How does a helix get a grip on a surface made mostly of loops? The site on our target, an archaeal YbhB/YbcL family Raf kinase inhibitor-like protein, mixes charged side chains with prolines, glycines and a tryptophan on a strand. Any polar group buried there gives up its water, so a binder has to repay that cost while also fitting an irregular shape.

Here is the target: MKLEAPDLADKSGFMKKEYTVDGADVSPELTWSDVPAGTKSFALWVHDPDAPDPKKPLRDWKHWIIVNIPATARKIPKGGTIGEEIPNDGGGKEYGGPSPPIGVHRYFFKLYALNVDKLAGVTKDTFMKKVEPYKIAEAEIMAKYGRK

And here is our starting design, a helical minibinder of 93 residues: GLTAKQLRKKVFMKLIQSKDIIAAKGKDKLAAIKKKAGGNYDKEVAALMKLMEKEAEKFAKELKEMGVSDADIKKEYSRAELQKMIDNIRASV

This is the structural model for those sequences.
């Protein structure tokens, strides 16, 4: 399975300001392909394991969490959503972009193909526990952001 | 500039991130503070509180520049809130 976000980052791998709290804070377009047979749904999360400081991380900051994406889906449009958004660490359910307080952080966009139609009762703290038993493929992209 | 929505988001994230940084600074100094306090709980807590209040003042200045009220800043970095962090730091080791 392959996940792409061609407009997310510049040539150096830094996230464009538009997708961050310092800009429009809009979700990037995501597209995926090479989906395995038997896929019944997808789950996505966007997370930063380097919060607040990559030298001393204390929190895996959840920026965006989506479950129950239809098995027929191949795209999330820019500024759009699909499936069921879950409360994240930004104070809501919607995409919240990077705002790293110290250093340069890594922002992972991870897509999981699942062999189950629907996950129930998923929270930001149970996401991987709920996904892992049904995961048949995964894909990720990473962009950096922070003060240079 | 930022829209009002963007500013509220930036403030919300700054509050959470600053508390993580304040707690990390306290945890980072805990061993040295315990040694200097000689097992005295009140001395240990007082030294952690002083350190964490000093770190909180830095973030209080940033939040004030972002337009957060003095009352809200005092609430977020109160001694009661910092005491909760101290309790969590001491329990985590």
């Amino acid at each position: 399975m392959k996940l792409e976000a061609p407009d997310l980052a510049d040539k150096s791998g830094f996230m464009k300001k538009e997708y961050t709290v310092d800009g429009a804070d809009v979700s990037p377009e995501l597209t995926w392909s090479d989906v395995p047979a038997g896929t019944k749904s997808f789950a996505l999360w966007v997370h930063d394991p380097d919060a607040p400081d990559p030298k001393k991380p204390l929190r895996d900051w959840k920026h965006w969490i989506i479950v129950n994406i239809p098995a027929t889906a191949r795209k999330i449009p820019k500024g759009g959503t699909i499936g069921e958004e879950i409360p994240n660490d930004g104070g809501g359910k919607e995409y919240g972009g990077p705002s790293p307080p110290i250093g340069v952080h890594r922002y992972f966009f991870k897509l999981y193909a699942l062999n189950v139609d629907k996950l129930a009762g998923v929270t930001k703290d149970t996401f991987m526990k709920k996904v892992e038993p049904y995961k048949i493929a995964e894909a990720e992209i990473m962009a950096k952001y922070g003060r240079k | 500039g930022l829209t009002a929505k963007q500013l509220r988001k930036k403030v919300f994230m700054k509050l959470i991130q600053s508390k993580d940084i304040i707690a990390a600074k306290g945890k980072d100094k805990l061993a040295a503070i315990k040694k200097k306090a000689g097992g005295n709980y009140d001395k240990e807590v007082a030294a952690l509180m002083k350190l964490m209040e000093k770190e909180a003042e830095k973030f209080a200045k940033e939040l004030k520049e972002m337009g957060v009220s003095d009352a809200d800043i005092k609430k977020e970095y109160s001694r009661a809130e910092l005491q909760k962090m101290i309790d969590n730091i001491r329990a985590s080791v």

Every structure and every change in binding that follows is computed, and none has been measured. The binder meets the target with its first helix, where all the replacements lie unless I say otherwise. Each trial is built on the running best and compared with it.

We begin with Lys9→Glu/Phe12→Trp/Asp28→Ser. The binder's Lys9 forms a salt bridge with target Asp25 and a hydrogen bond to the backbone of Tyr95. Its Phe12 lies against target Gly90 and Gly91, and its Asp28 pairs with target Lys56. This variant shows poorer predicted binding, so we keep the starting design. Trp12 stays on the glycines and adds a hydrogen bond to the target's Asp89 backbone, but Glu9 puts a negative charge beside Asp25, and Ser28 has no lasting contact. Contacts also shift elsewhere along the helix. The disrupted charge pairs are plausible culprits, though we cannot separate the three replacements.

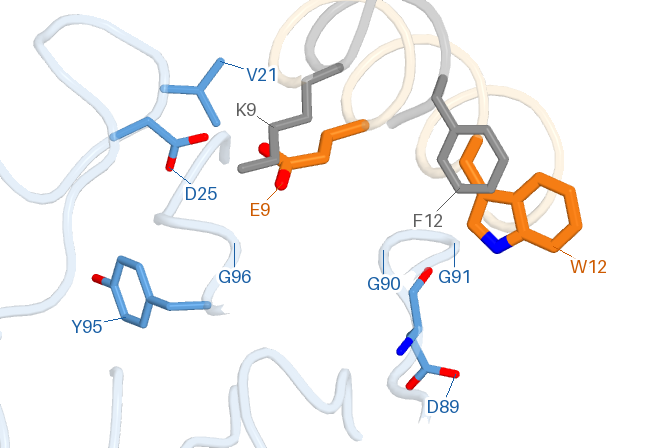
Lys9→Glu and Phe12→Trp near target Asp25, Asp89, Gly90 and Gly91, with old side chains in gray, new ones in orange and target residues in blue. Here and below, any dashes link polar atoms that lie close in one sampled model; the discussion ignores those that don't recur across predictions.

Next comes Phe12→His/Lys27→Met/Gln83→Met. Phe12 is the ring on the target's glycines, while neither Lys27 nor Gln83, over in the fourth helix, touches the target consistently. Swap these in and we get a design predicted to bind more strongly, which becomes the running best. His12 still covers the glycines and also hydrogen bonds to the backbone of target Asp89 and Gly91. Met27 settles against target Leu58, and Met83 stays out of the interface. Glycine leaves its backbone accessible, which should suit a flat ring with polar atoms, but the credit belongs to the set as a whole.

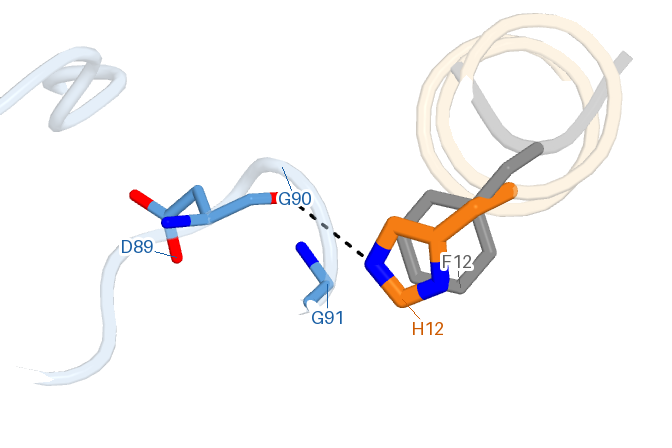
Phe12→His beside target Asp89, Gly90 and Gly91.

Now take Lys9→Asn alone, replacing the lysine that reaches target Asp25 and the Tyr95 backbone. If this replacement is made, binding is likely to be poorer. Asn9 makes a hydrogen bond to target Glu94 in place of the old contacts, and the binder's Met27 comes off Leu58. A short, neutral amide is probably a poor substitute for a long cation among acidic neighbors.

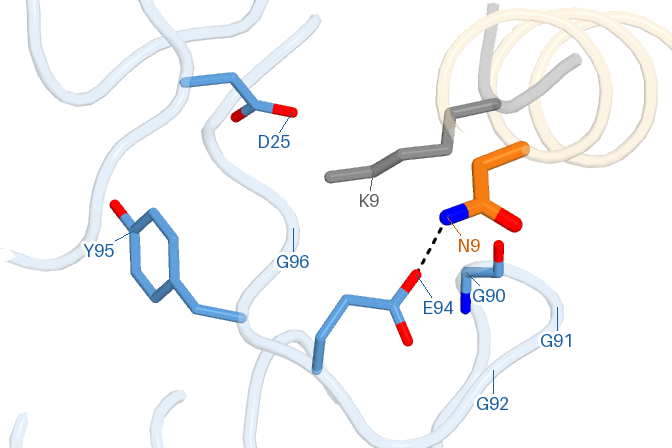
Lys9→Asn near target Asp25, Glu94 and Tyr95.

Consider Lys9→Met/Met27→Phe/Asp28→Ser. In the running best, these positions contact the target at Asp25 and Tyr95, at Leu58, and at Lys56, respectively. Together the replacements render the modelled binder far less sticky toward the target. Met9 rests against Glu94, Phe27 finds no stable partner, and Ser28 only grazes Lys56. Salt bridges have gone from both ends of the interface, along with a nonpolar contact, and the large drop may reflect their combined loss.

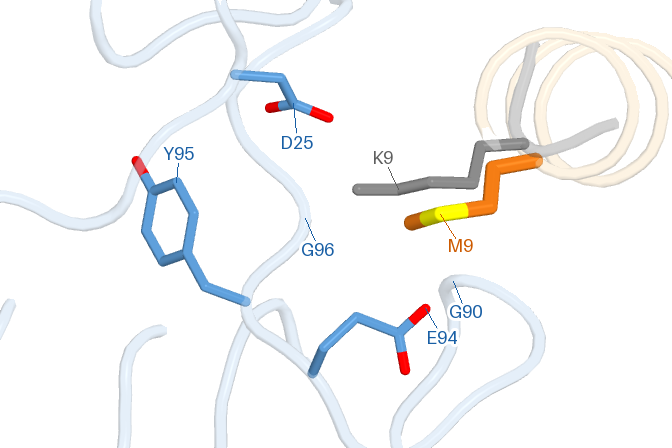
Lys9→Met near target Asp25, Glu94 and Tyr95.

We turn to Asp20→Ser. The binder's aspartate sits against target Pro52 and forms a salt bridge with Arg59. The serine variant shows far poorer predicted binding. No reliable bound arrangement emerges, so I have no new contacts to describe. Serine is shorter and uncharged, and a reasonable inference is that the pairing with Arg59 helps hold the whole helix in place.

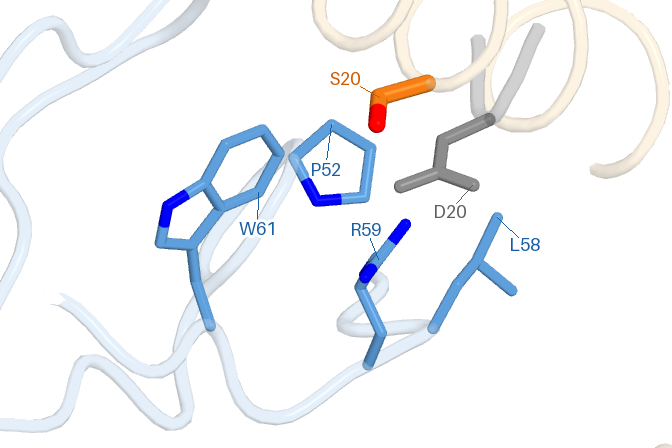
Asp20→Ser with target Pro52, Leu58, Arg59 and Trp61.

Near the start of the helix, we try Lys5→Arg/Gln6→Glu/Lys9→His. In the running best, Lys5 only brushes target Glu94 and Gln6 only brushes Ala24, while Lys9 holds Asp25 and the Tyr95 backbone. Put these in and the binder is expected to end up weaker. Yet the new contacts look attractive: Arg5 forms salt bridges with target Asp25 and Glu94, and His9 hydrogen bonds to Asp25 and lies against Gly90 and Gly96. Glu6 remains at the margin. The contacts alone do not explain the result, although histidine is mostly neutral and Glu6 brings negative charge toward an acidic region.

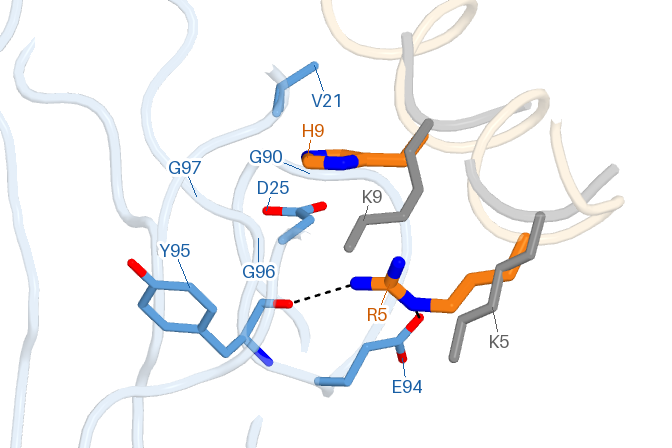
Lys9→His and Lys5→Arg near target Asp25, Gly90, Glu94 and Gly96.

Our next trial is Lys5→Glu/Ile16→Leu/Ile21→Thr. Lys5 is the residue skimming target Glu94. Ile16 leans on target Arg59 and Trp61, and Ile21 nestles against Pro52, Pro101 and Ile102. With these replacements made, binding is likely to be poorer. Leu16 keeps the same partners, but Thr21 hardly reaches its nonpolar patch and Glu5 has no steady contact. Elsewhere, a few contacts form and others break, including the bridge from binder Lys9 to target Asp25. The smaller, more polar threonine may fit its patch badly, and the charge reversal may contribute too.

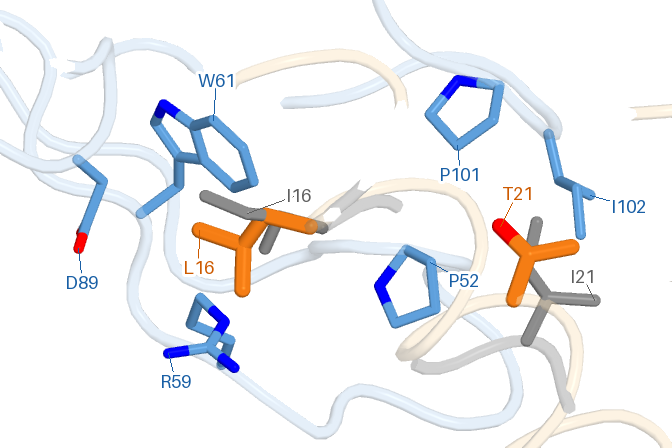
Ile16→Leu and Ile21→Thr with target Pro52, Arg59, Trp61, Pro101 and Ile102.

What about Gln17→Tyr? The binder's glutamine hydrogen bonds to the backbone of target Ser99 and rests on Pro101. In the prediction, tyrosine renders the binder neither more nor less sticky, and the running best stays as it is. The ring contacts target Pro52, Trp61 and Pro101, but the hydrogen bond is gone, as is the contact between binder Met27 and target Leu58. Aromatic rings pack well against proline, so this may be a roughly even trade.

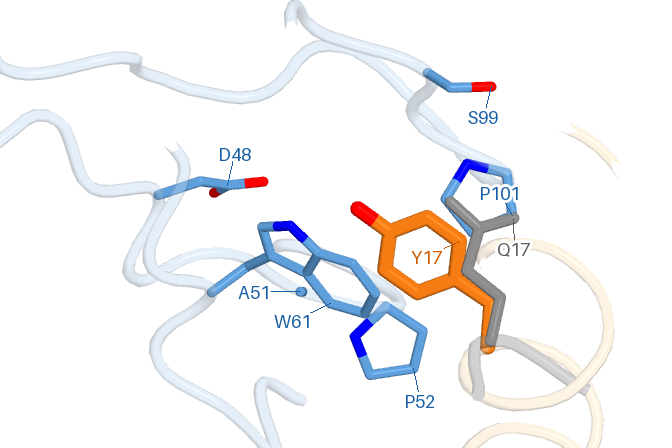
Gln17→Tyr among target Pro52, Trp61, Ser99 and Pro101.

Now Asp20→Phe, again replacing the binder's partner for target Pro52 and Arg59. This variant shows far poorer binding in the model and, like the serine version, has no trustworthy placement on the target. A phenyl ring could in principle stack on a proline or an arginine. But a small polar residue and a large nonpolar one have now both fared badly, which points to the carboxylate as the feature that matters.

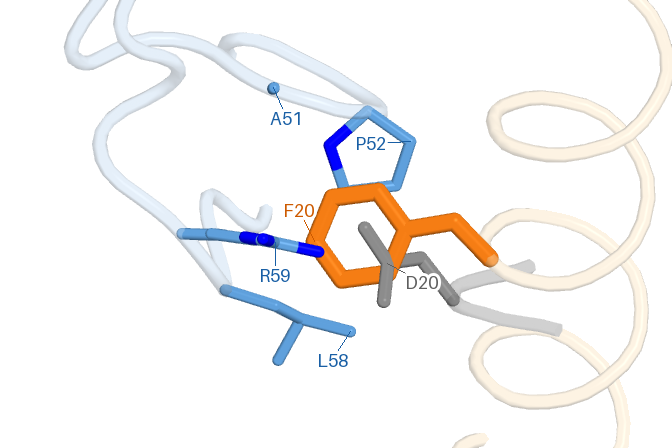
Asp20→Phe with target Ala51, Pro52, Leu58 and Arg59.

With Lys9→Ile we return to the lysine that engages target Asp25 and Tyr95. Swap in isoleucine and the result is predicted to be a weaker binder. Ile9 simply lies against target Glu94. The binder's Arg8 picks up a salt bridge to that glutamate and its Gln6 bonds to the target's Ala24 backbone, while Met27 loses Leu58. Those gains apparently do not make up for an uncharged side chain at position 9.

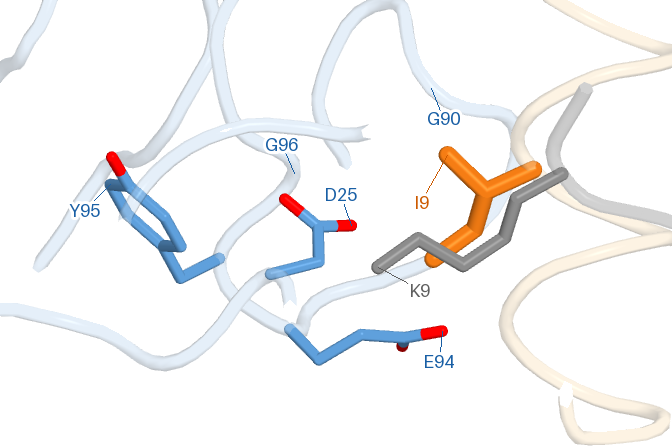
Lys9→Ile near target Asp25, Glu94 and Tyr95.

One helical turn along is Met13→Arg, where the methionine lies against target Trp61 and Ser99. If we make this replacement, binding is likely to be better, and we carry it forward in the running best. Arg13 keeps both partners, adds a hydrogen bond to Ser99 and reaches target Val21, which the binder's Lys10 no longer touches. Arginine probably works because its long stem can pack much as methionine does, while its tip donates hydrogen bonds.

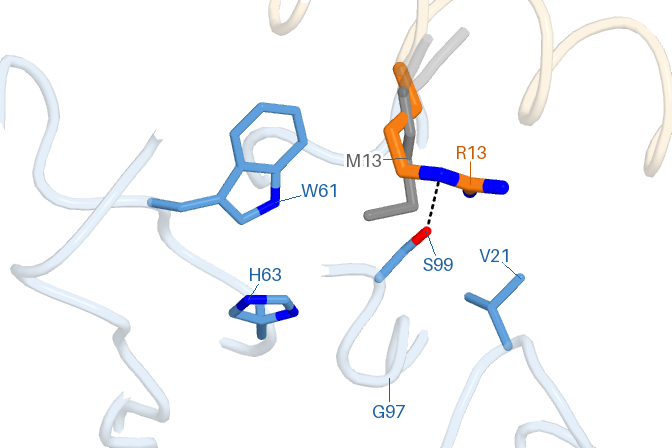
Met13→Arg beside target Val21, Trp61 and Ser99.

Then comes Arg13→Gln, replacing the side chain that now spans target Val21, Trp61 and Ser99. Glutamine is predicted to leave the binder far less sticky. It retains only the contact with Trp61. Polarity alone seems insufficient here: methionine and arginine both touch Ser99, and glutamine does not.

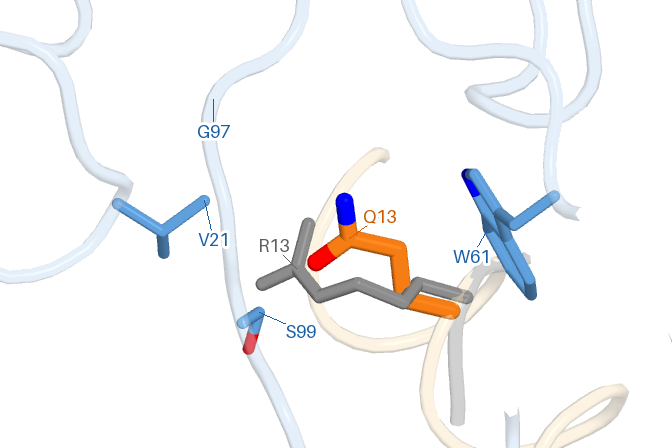
Arg13→Gln beside target Val21, Trp61 and Ser99.

Farther along the helix we try Ala23→Val, where the binder's methyl group scarcely reaches target Leu58. The valine variant shows better predicted binding and becomes the running best. Val23 packs properly against the leucine. Its extra carbons presumably close a small gap and shield nonpolar surface from water.

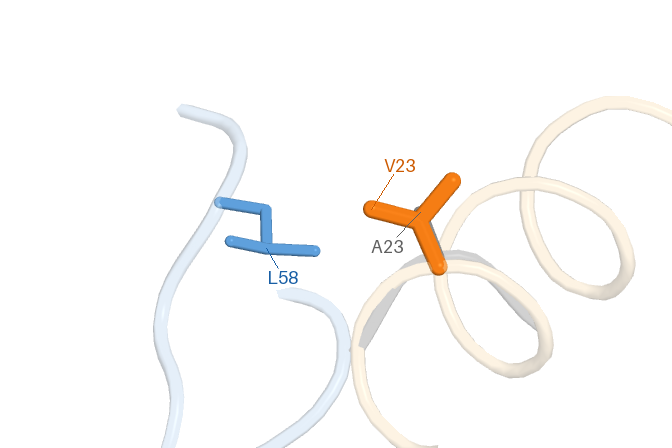
Ala23→Val next to target Leu58.

On this new background, Arg13→Gln comes up again, with the arginine still contacting target Val21, Trp61 and Ser99. Bring in glutamine and the binder is expected to be weaker, so arginine stays. Once more, only the Trp61 contact survives. The drop is clear but less severe than before, perhaps because Val23 supplies some support elsewhere.

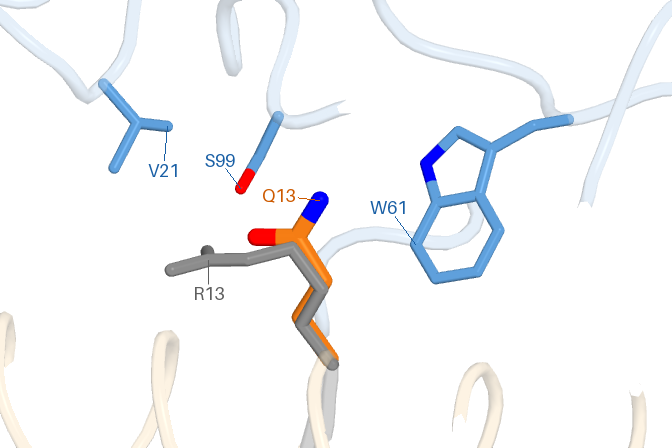
Arg13→Gln in the Val23 design, with target Val21, Trp61 and Ser99.

Now consider Lys9→Arg. In the current model, the binder's lysine forms its salt bridge with target Glu94. If arginine takes its place, binding is likely to be comparable, and we keep the lysine. Arg9 preserves that bridge, packs along Glu94 and hydrogen bonds to the target's Tyr95 backbone. The added contacts bring no clear gain, which suggests that a long, positive side chain is the main requirement.

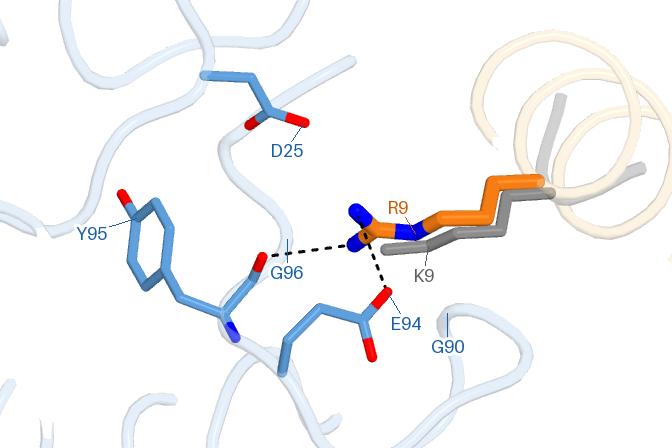
Lys9→Arg near target Asp25, Glu94 and Tyr95.

That brings us to the best design overall, which carries Phe12→His/Met13→Arg/Ala23→Val/Lys27→Met/Gln83→Met. It is predicted to bind far better than the start, and its interface is modelled with confidence.

Here is its sequence: GLTAKQLRKKVHRKLIQSKDIIVAKGMDKLAAIKKKAGGNYDKEVAALMKLMEKEAEKFAKELKEMGVSDADIKKEYSRAELMKMIDNIRASV

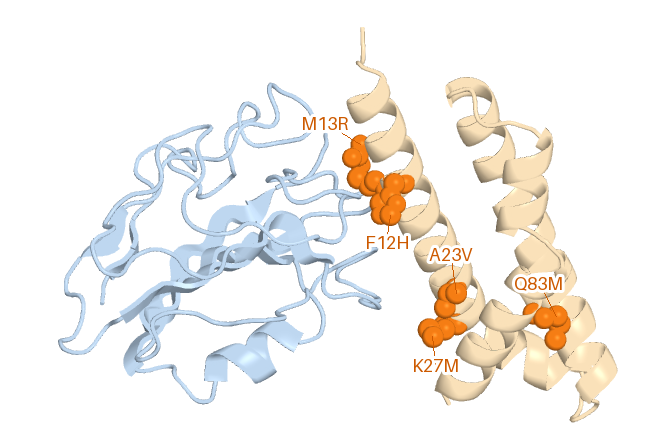
The whole final complex, with the target in pale blue, the binder in pale orange and the side chains that differ from the start as orange spheres.

So what does this target want? The predictions favor a helix that changes its chemistry along its length. At the near end, they favor lysine or arginine at binder position 9, facing target Asp25 and Glu94, with Lys5 alongside. His12 suits the backbone of the target's glycine loop, though it was never tested alone. In the middle, they favor arginine at 13, reaching across target Val21, Trp61 and Ser99, and aspartate at 20, paired with Arg59. Position 17 accepts glutamine or tyrosine.

The best design also keeps nonpolar side chains on nonpolar surfaces: binder Ile16 on target Trp61, Ile21 on the prolines and Ile102, and Val23 and Met27 on Leu58. Its Asp28 pairs with target Lys56 at the far end. Of these, only Val23 has a trial to itself.

The predictions argue against removing the acid at 20, putting glutamine at 13, or giving up the positive charge at 9. More tentatively, they discourage threonine at 21, phenylalanine at 27 and serine at 28. Extra contacts do not always bring a predicted gain, and the replacements favored here keep the existing charge pairs while fitting the surface more closely.